The binder covered a patch on a HIT domain-containing protein where two helical stretches lie beside several loops. One stretch offered aromatic side chains, the other a mix of polar, charged and hydrophobic ones, and the loops added a proline and some exposed backbone.

Target sequence: MSQKLYENDYFYIEKENALIPWVKIFTQKPYKELSDCDSVTQEVLLKAMLVVEETMRFYYNPKKINIAMFGNYIPHLHIHVMARFEEDSHFPESMWGIKQRESNLHLPSFDNFVTILHDKLRS

The starting design was a 69-residue minibinder that met this surface with its second and third helices.

Starting sequence: GVKVTLKDENGKEVEGTYTAKELRELPKKFKSKKELVDYKDGLAEAYKVADEEGKKVLMEALKASNKVR

The two are predicted to dock like this:
């Protein structure tokens, strides 16, 4: 069951079910493109994206962060933020590419990541 | 100091009070990825209940742990 990890008047965040840390940030209103957003929503959304990225970097110390926006299946604007590791299942391919290996990542708890994330998003 | 509960070598949780320097130095002793993962979780648990000064100390410790191999 997909649950909102965080929400405010402008966006909400959902966890993607995966072995890597991966979230999706959706605008509350069903905008199609980033440039459709009013200036406040656009600013708040992009700041949230950076907070998520920064928190993942501090907590998980990944090889790289991947950020992507698609919308071909779900046109409601959303941003993927993923912590990538050399030993993850797809590295160096995108998570939508060809699986490269079986992966068993040893990561600190996602619930604790969410706790830190909440505190940073509220400030 | 900041109260942090950390796992000992047997996996038992032990609460302690640590200075910023002590937290920064602890990861240098770790022998495994598991110890570092457990340490980060311990810092994050402490973060949930820390005051603002404690949160600053814990965040700096978390950042410093990323520099240890």
């Amino acid at each position: 069951m997909s649950q909102k990890l965080y929400e405010n008047d402008y966006f909400y965040i959902e966890k993607e079910n995966a072995l890597i840390p991966w979230v999706k940030i959706f605008t509350q209103k069903p905008y199609k493109e980033l440039s459709d957003c009013d200036s406040v929503t656009q600013e708040v959304l992009l700041k949230a994206m950076l907070v998520v990225e920064e928190t993942m970097r501090f907590y998980y110390n990944p090889k790289k962060i991947n950020i992507a926006m698609f919308g071909n299946y779900i046109p409601h604007l959303h941003i993927h933020v993923m912590a990538r590791f050399e030993e993850d299942s797809h590295f160096p391919e995108s998570m939508w590419g060809i699986k490269q290996r079986e992966s068993n990542l040893h990561l600190p708890s996602f619930d604790n990541f969410v706790t830190i994330l909440h505190d940073k998003l509220r400030s | 100091g900041v109260k942090v509960t950390l796992k000992d070598e047997n996996g038992k949780e032990v609460e302690g009070t640590y200075t910023a320097k002590e937290l920064r130095e602890l990861p240098k002793k770790f022998k495994s990825k598991k110890e570092l993962v457990d340490y980060k979780d311990g810092l994050a648990e402490a973060y949930k209940v820390a005051d603002e000064e404690g949160k600053k100390v814990l965040m700096e410790a978390l950042k410093a742990s990323n520099k240890v191999r």

Every structure and outcome here was computed, and none came from an experiment. Each variant was made from the best design so far, called the parent, and compared with it.

## Variant 1: V37F

V37F was predicted to be unfavorable for binding. In the parent, this helix 2 valine rested against the target's P108. With phenylalanine, the binder could not be placed reliably, perhaps because the ring was too large for the space beside that loop.

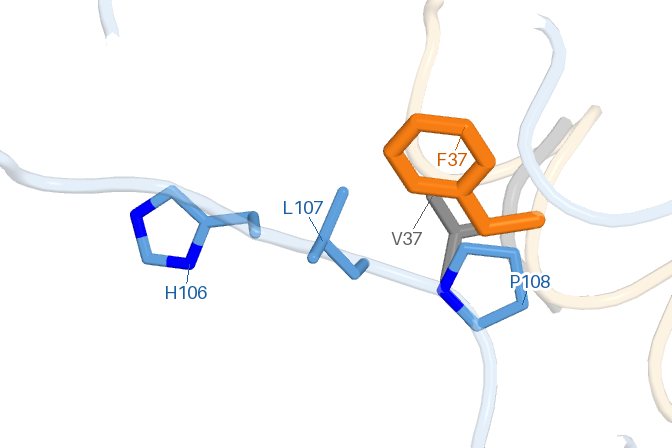
V37F, with the old side chain in gray, the new one in orange, and target residues H106, L107 and P108 in blue. In every panel, a dashed line is a polar contact in that particular model; the text follows the consensus of the predictions, so the two can differ.

## Variant 2: A44G

A44G had higher predicted affinity than the parent and was carried forward. The helix 2 alanine had packed against the target's N112, which glycine only grazed. Nearby, the hydrogen bond from the binder's D41 to N112 gave way to one involving backbone. Removing the methyl group may have let the helix settle differently, though the contacts do not clearly explain the gain.

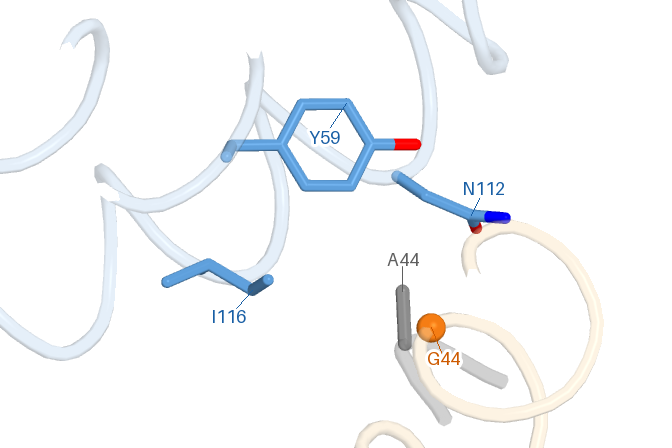
A44G beside target residues Y59, N112 and I116.

## Variant 3: D38N

D38N yielded a binder modelled as about equivalent to the parent, so it was not kept. Neither side chain at this helix 2 position made lasting contact with the target, which probably explains why removing the charge mattered little.

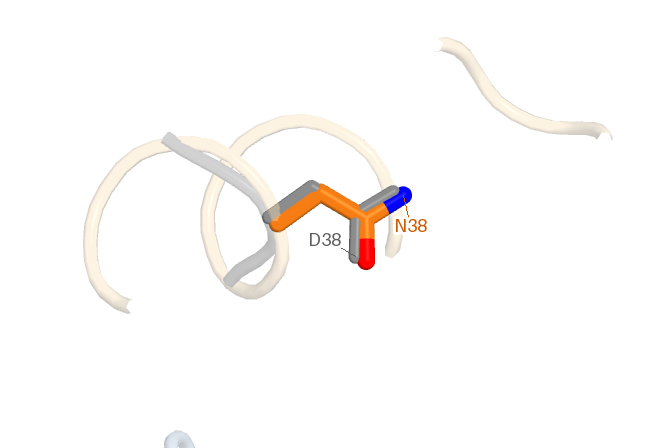
D38N, with no target residue near enough to be drawn.

## Variant 4: K34E

With K34E, the binder was expected to hold the target about as firmly, and the parent stayed. The helix 2 lysine had no consistent partner, and glutamate only brushed the target's H106. This position seemed too peripheral for even a charge reversal to register.

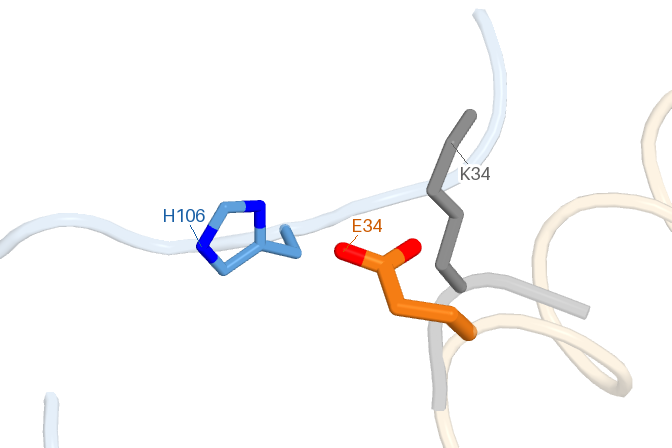
K34E near the target's H106.

## Variant 5: K55Y

K55Y seemed to hurt predicted binding badly. The helix 3 lysine had formed a salt bridge with the target's D119, and the tyrosine variant had no dependable bound arrangement. A neutral ring cannot replace that charge pairing, a likely reason for the drop.

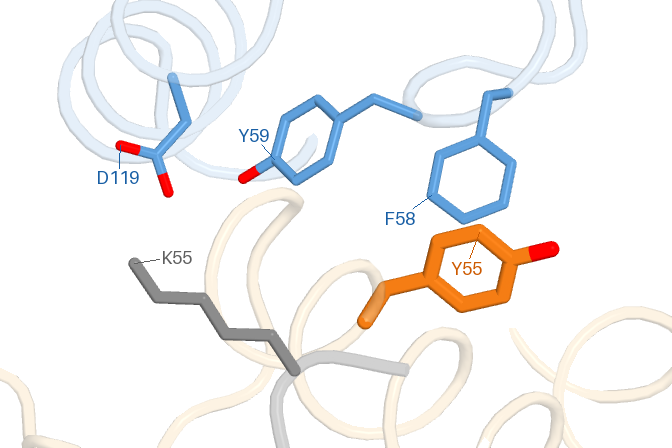
K55Y laid onto the parent's pose, with target residues F58, Y59 and D119.

## Variant 6: V37Q

The computed outcome of V37Q was strongly negative for binding. Where valine had sat against the target's P108, glutamine left the binder's placement uncertain. Proline presents a small nonpolar surface, which plausibly suits compact valine better than a long polar amide or the earlier phenylalanine.

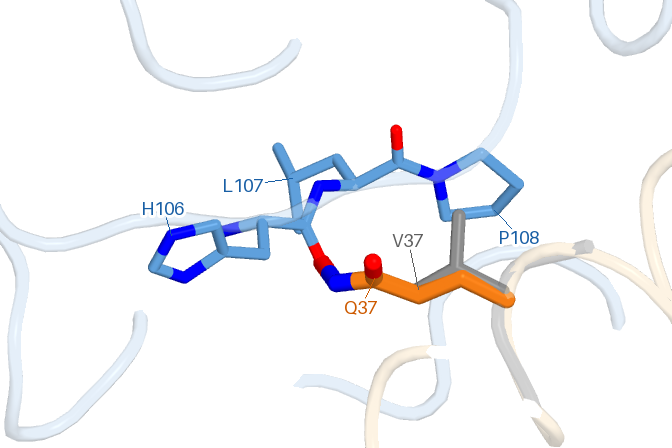
V37Q beside target residues H106, L107 and P108.

## Variant 7: N66T

N66T was favorable for predicted binding and joined A44G in the parent. The helix 3 asparagine had hydrogen-bonded to the backbone of the target's F58 and leaned on N61. Threonine kept the bond and packed against F58 itself, so its combination of hydroxyl and methyl may suit this spot.

Other contacts shifted too. The binder's L36 reached the target's N61, and its K40 moved a backbone hydrogen bond from the target's Y59 to F58. The gain came even though the binder's D41 lost its bond to N112, its M59 left I116, and its E52 approached the similarly charged D119.

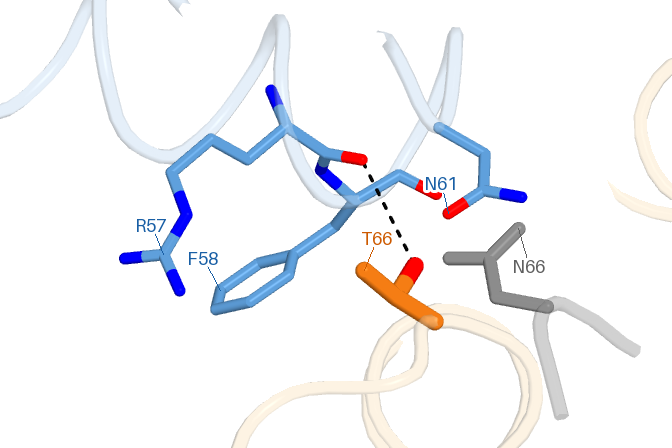
N66T with target residues R57, F58 and N61.

## Variant 8: V37T

Predicted affinity was lower for V37T than for the parent. Valine by now touched the target's H106, L107 and P108, while threonine kept L107 and P108 but lost H106. The two side chains have nearly the same shape, suggesting that nonpolar character mattered here as well as size.

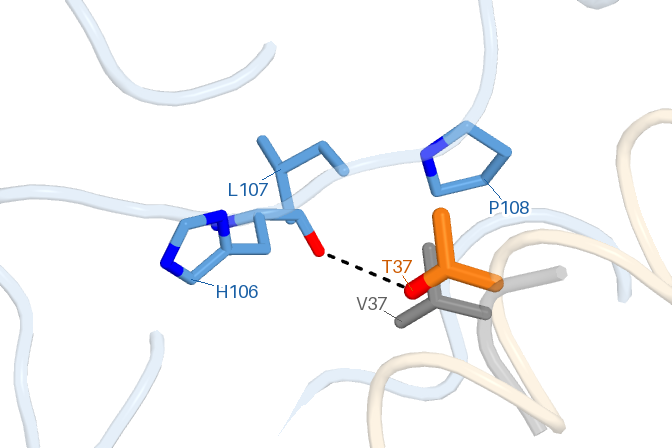
V37T alongside target residues H106, L107 and P108.

## Variant 9: L62W

L62W yielded a far looser binder in the predictions. The helix 3 leucine had lain against the target's F58, and tryptophan extended to Y59 and I116 as well. Neighboring contacts rearranged, with the binder's L36 leaving the target's N61. The large ring may have disturbed how the helices sat, despite touching more of the target.

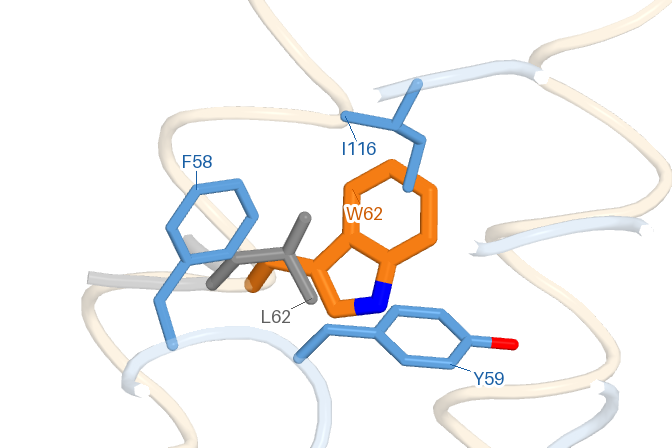
L62W with target residues F58, Y59 and I116.

## Variant 10: K40W

With K40W, the modelled binder held the target much less firmly. The helix 2 lysine had packed against the target's P108 and hydrogen-bonded to the F58 backbone. No convincing complex emerged with tryptophan, which may have been too bulky to fit between them.

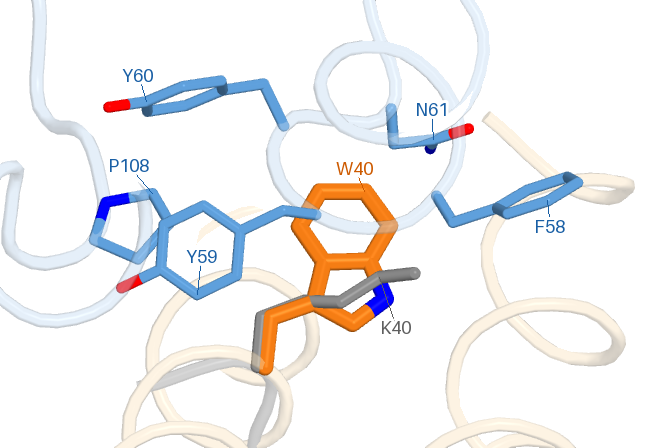
K40W laid onto the parent's pose, with target residues F58, Y59, Y60, N61 and P108.

## Variant 11: K40V

K40V seemed to help predicted binding and became part of the parent. Valine gave up lysine's hydrogen bond but stayed against the target's P108 and added Y59. A short hydrophobic side chain probably fitted between these rings without the cost of partly burying a charge.

Elsewhere, the binder's M59 and T66 gained contact with the target's F58 and N61, respectively, while its L36 left N61 and its V37 left H106. Like charges also shifted, as the binder's E52 moved away from D119 and its K63 drew near K120.

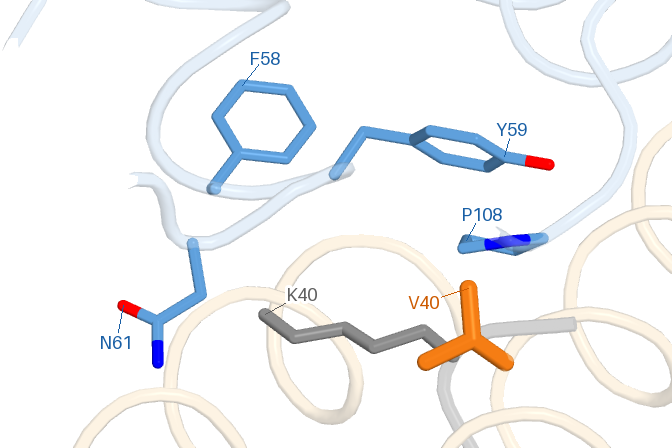
K40V among target residues F58, Y59, N61 and P108.

## Variant 12: T66H

Computed against the parent, T66H came out negative for binding. Threonine had nestled against the target's F58 and N61. Histidine touched R57 and F58 and hydrogen-bonded to N61 and the R57 backbone. However, the binder's R69 lost a hydrogen bond to the target's Y59 backbone, so the larger side chain may have made its contacts at a neighbor's expense.

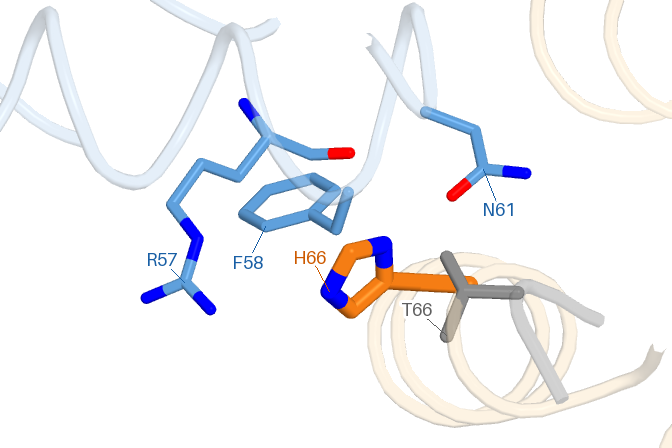
T66H beside target residues R57, F58 and N61.

## Variant 13: V40F

V40F was predicted to be highly unfavorable for binding. Phenylalanine kept valine's contact with the target's P108 but traded Y59 for N61. The binder's R69 lost both its N61 contact and its hydrogen bonds to the F58 and Y59 backbone, suggesting that the ring crowded it out.

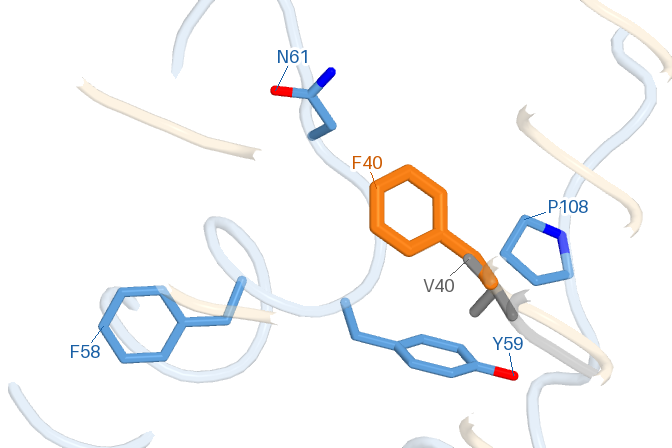
V40F with target residues F58, Y59, N61 and P108.

## Variant 14: D41F

D41F had much lower computed affinity than the parent. The helix 2 aspartate had rested on the target's P108 and hydrogen-bonded to the S109 backbone, whereas phenylalanine simply lay against S109. The ring cannot make that bond, which may have helped fix the helix against the loop.

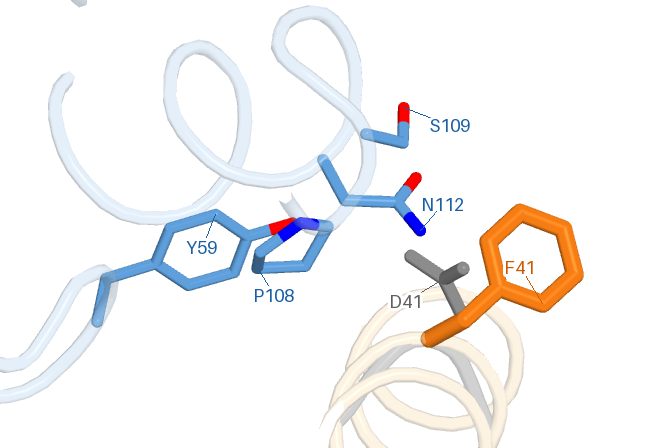
D41F near target residues Y59, P108, S109 and N112.

## Variant 15: K48R

K48R gave a binder predicted to be on a par with the parent, and lysine was retained. From helix 2, lysine hydrogen-bonded to the target's N112 and touched T115. Arginine hydrogen-bonded to both and to the D111 backbone. These extra bonds may have added little because water competes for the same groups.

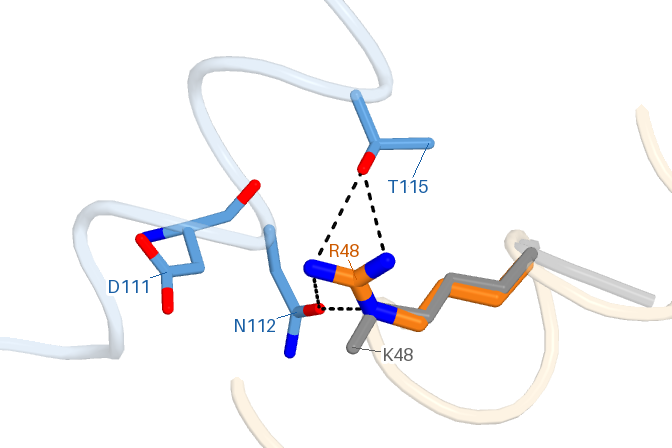
K48R with target residues D111, N112 and T115.

## Variant 16: V40Y

With V40Y, the binder was expected to hold the target far less firmly. Valine had fitted against the target's Y59 and P108, but tyrosine produced no trustworthy pose. Together with tryptophan and phenylalanine, this pointed to a site too cramped for an aromatic ring.

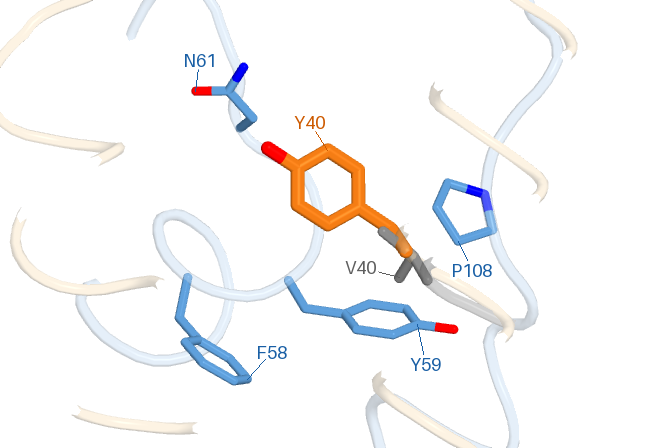
V40Y among target residues F58, Y59, N61 and P108.

## Variant 17: R69F

R69F appeared to hurt binding in the predictions. The arginine, in the binder's terminal loop, had hydrogen-bonded to the backbone of the target's F58 and Y59 and packed against N61. Phenylalanine only skimmed N61, and its lack of side-chain hydrogen-bond donors probably accounted for the loss.

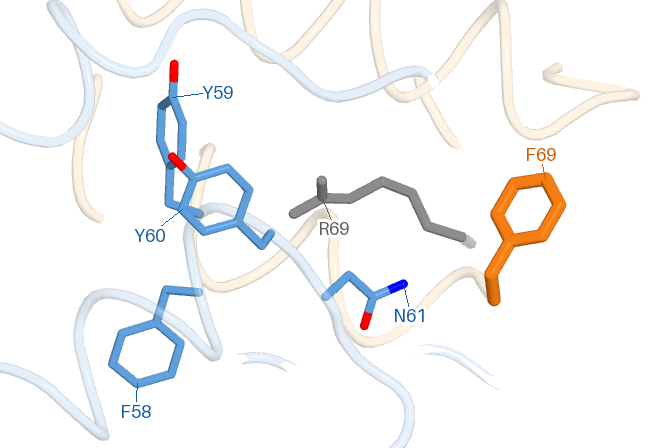
R69F beside target residues F58, Y59, Y60 and N61.

## What the predictions favored

The best design overall was A44G/N66T/K40V. It was predicted to bind far better than the starting design, with a confidently modelled interface.

Final sequence: GVKVTLKDENGKEVEGTYTAKELRELPKKFKSKKELVDYVDGLGEAYKVADEEGKKVLMEALKASTKVR

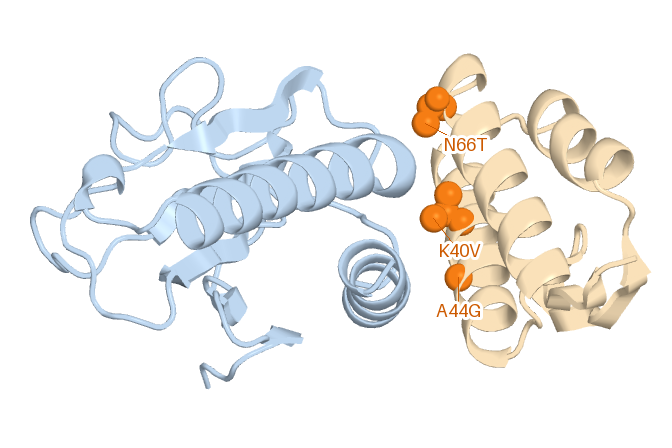
The whole final complex, with the target in pale blue, the binder in pale orange and the side chains that differ from the start as orange spheres.

Around the target's P108 and Y59, the predictions favored compact hydrophobic side chains, with valine the best residue tried at binder positions 37 and 40. They also preferred glycine to alanine at position 44, opposite the target's N112. On helix 3, the binder's M59, L62, K63 and T66 gathered around the target's F58, and threonine did better at 66 than asparagine or histidine.

The polar contacts worth preserving appeared to be the binder's K55 paired with D119, its D41 bonded to the S109 backbone, and its R69 bonded to the F58 and Y59 backbone. The binder's K33, E45 and Y47 also made polar contacts but were never varied, while positions 34, 38 and 48 tolerated the substitution tried at each.

The main thing to avoid was aromatic bulk, which lowered predicted binding at binder positions 37, 40, 41, 55, 62, 66 and 69. Polar replacements at 37 lowered it too. In these models, the target favored small side chains where the helices came close, with charged ones placed to reach D119 and the exposed backbone.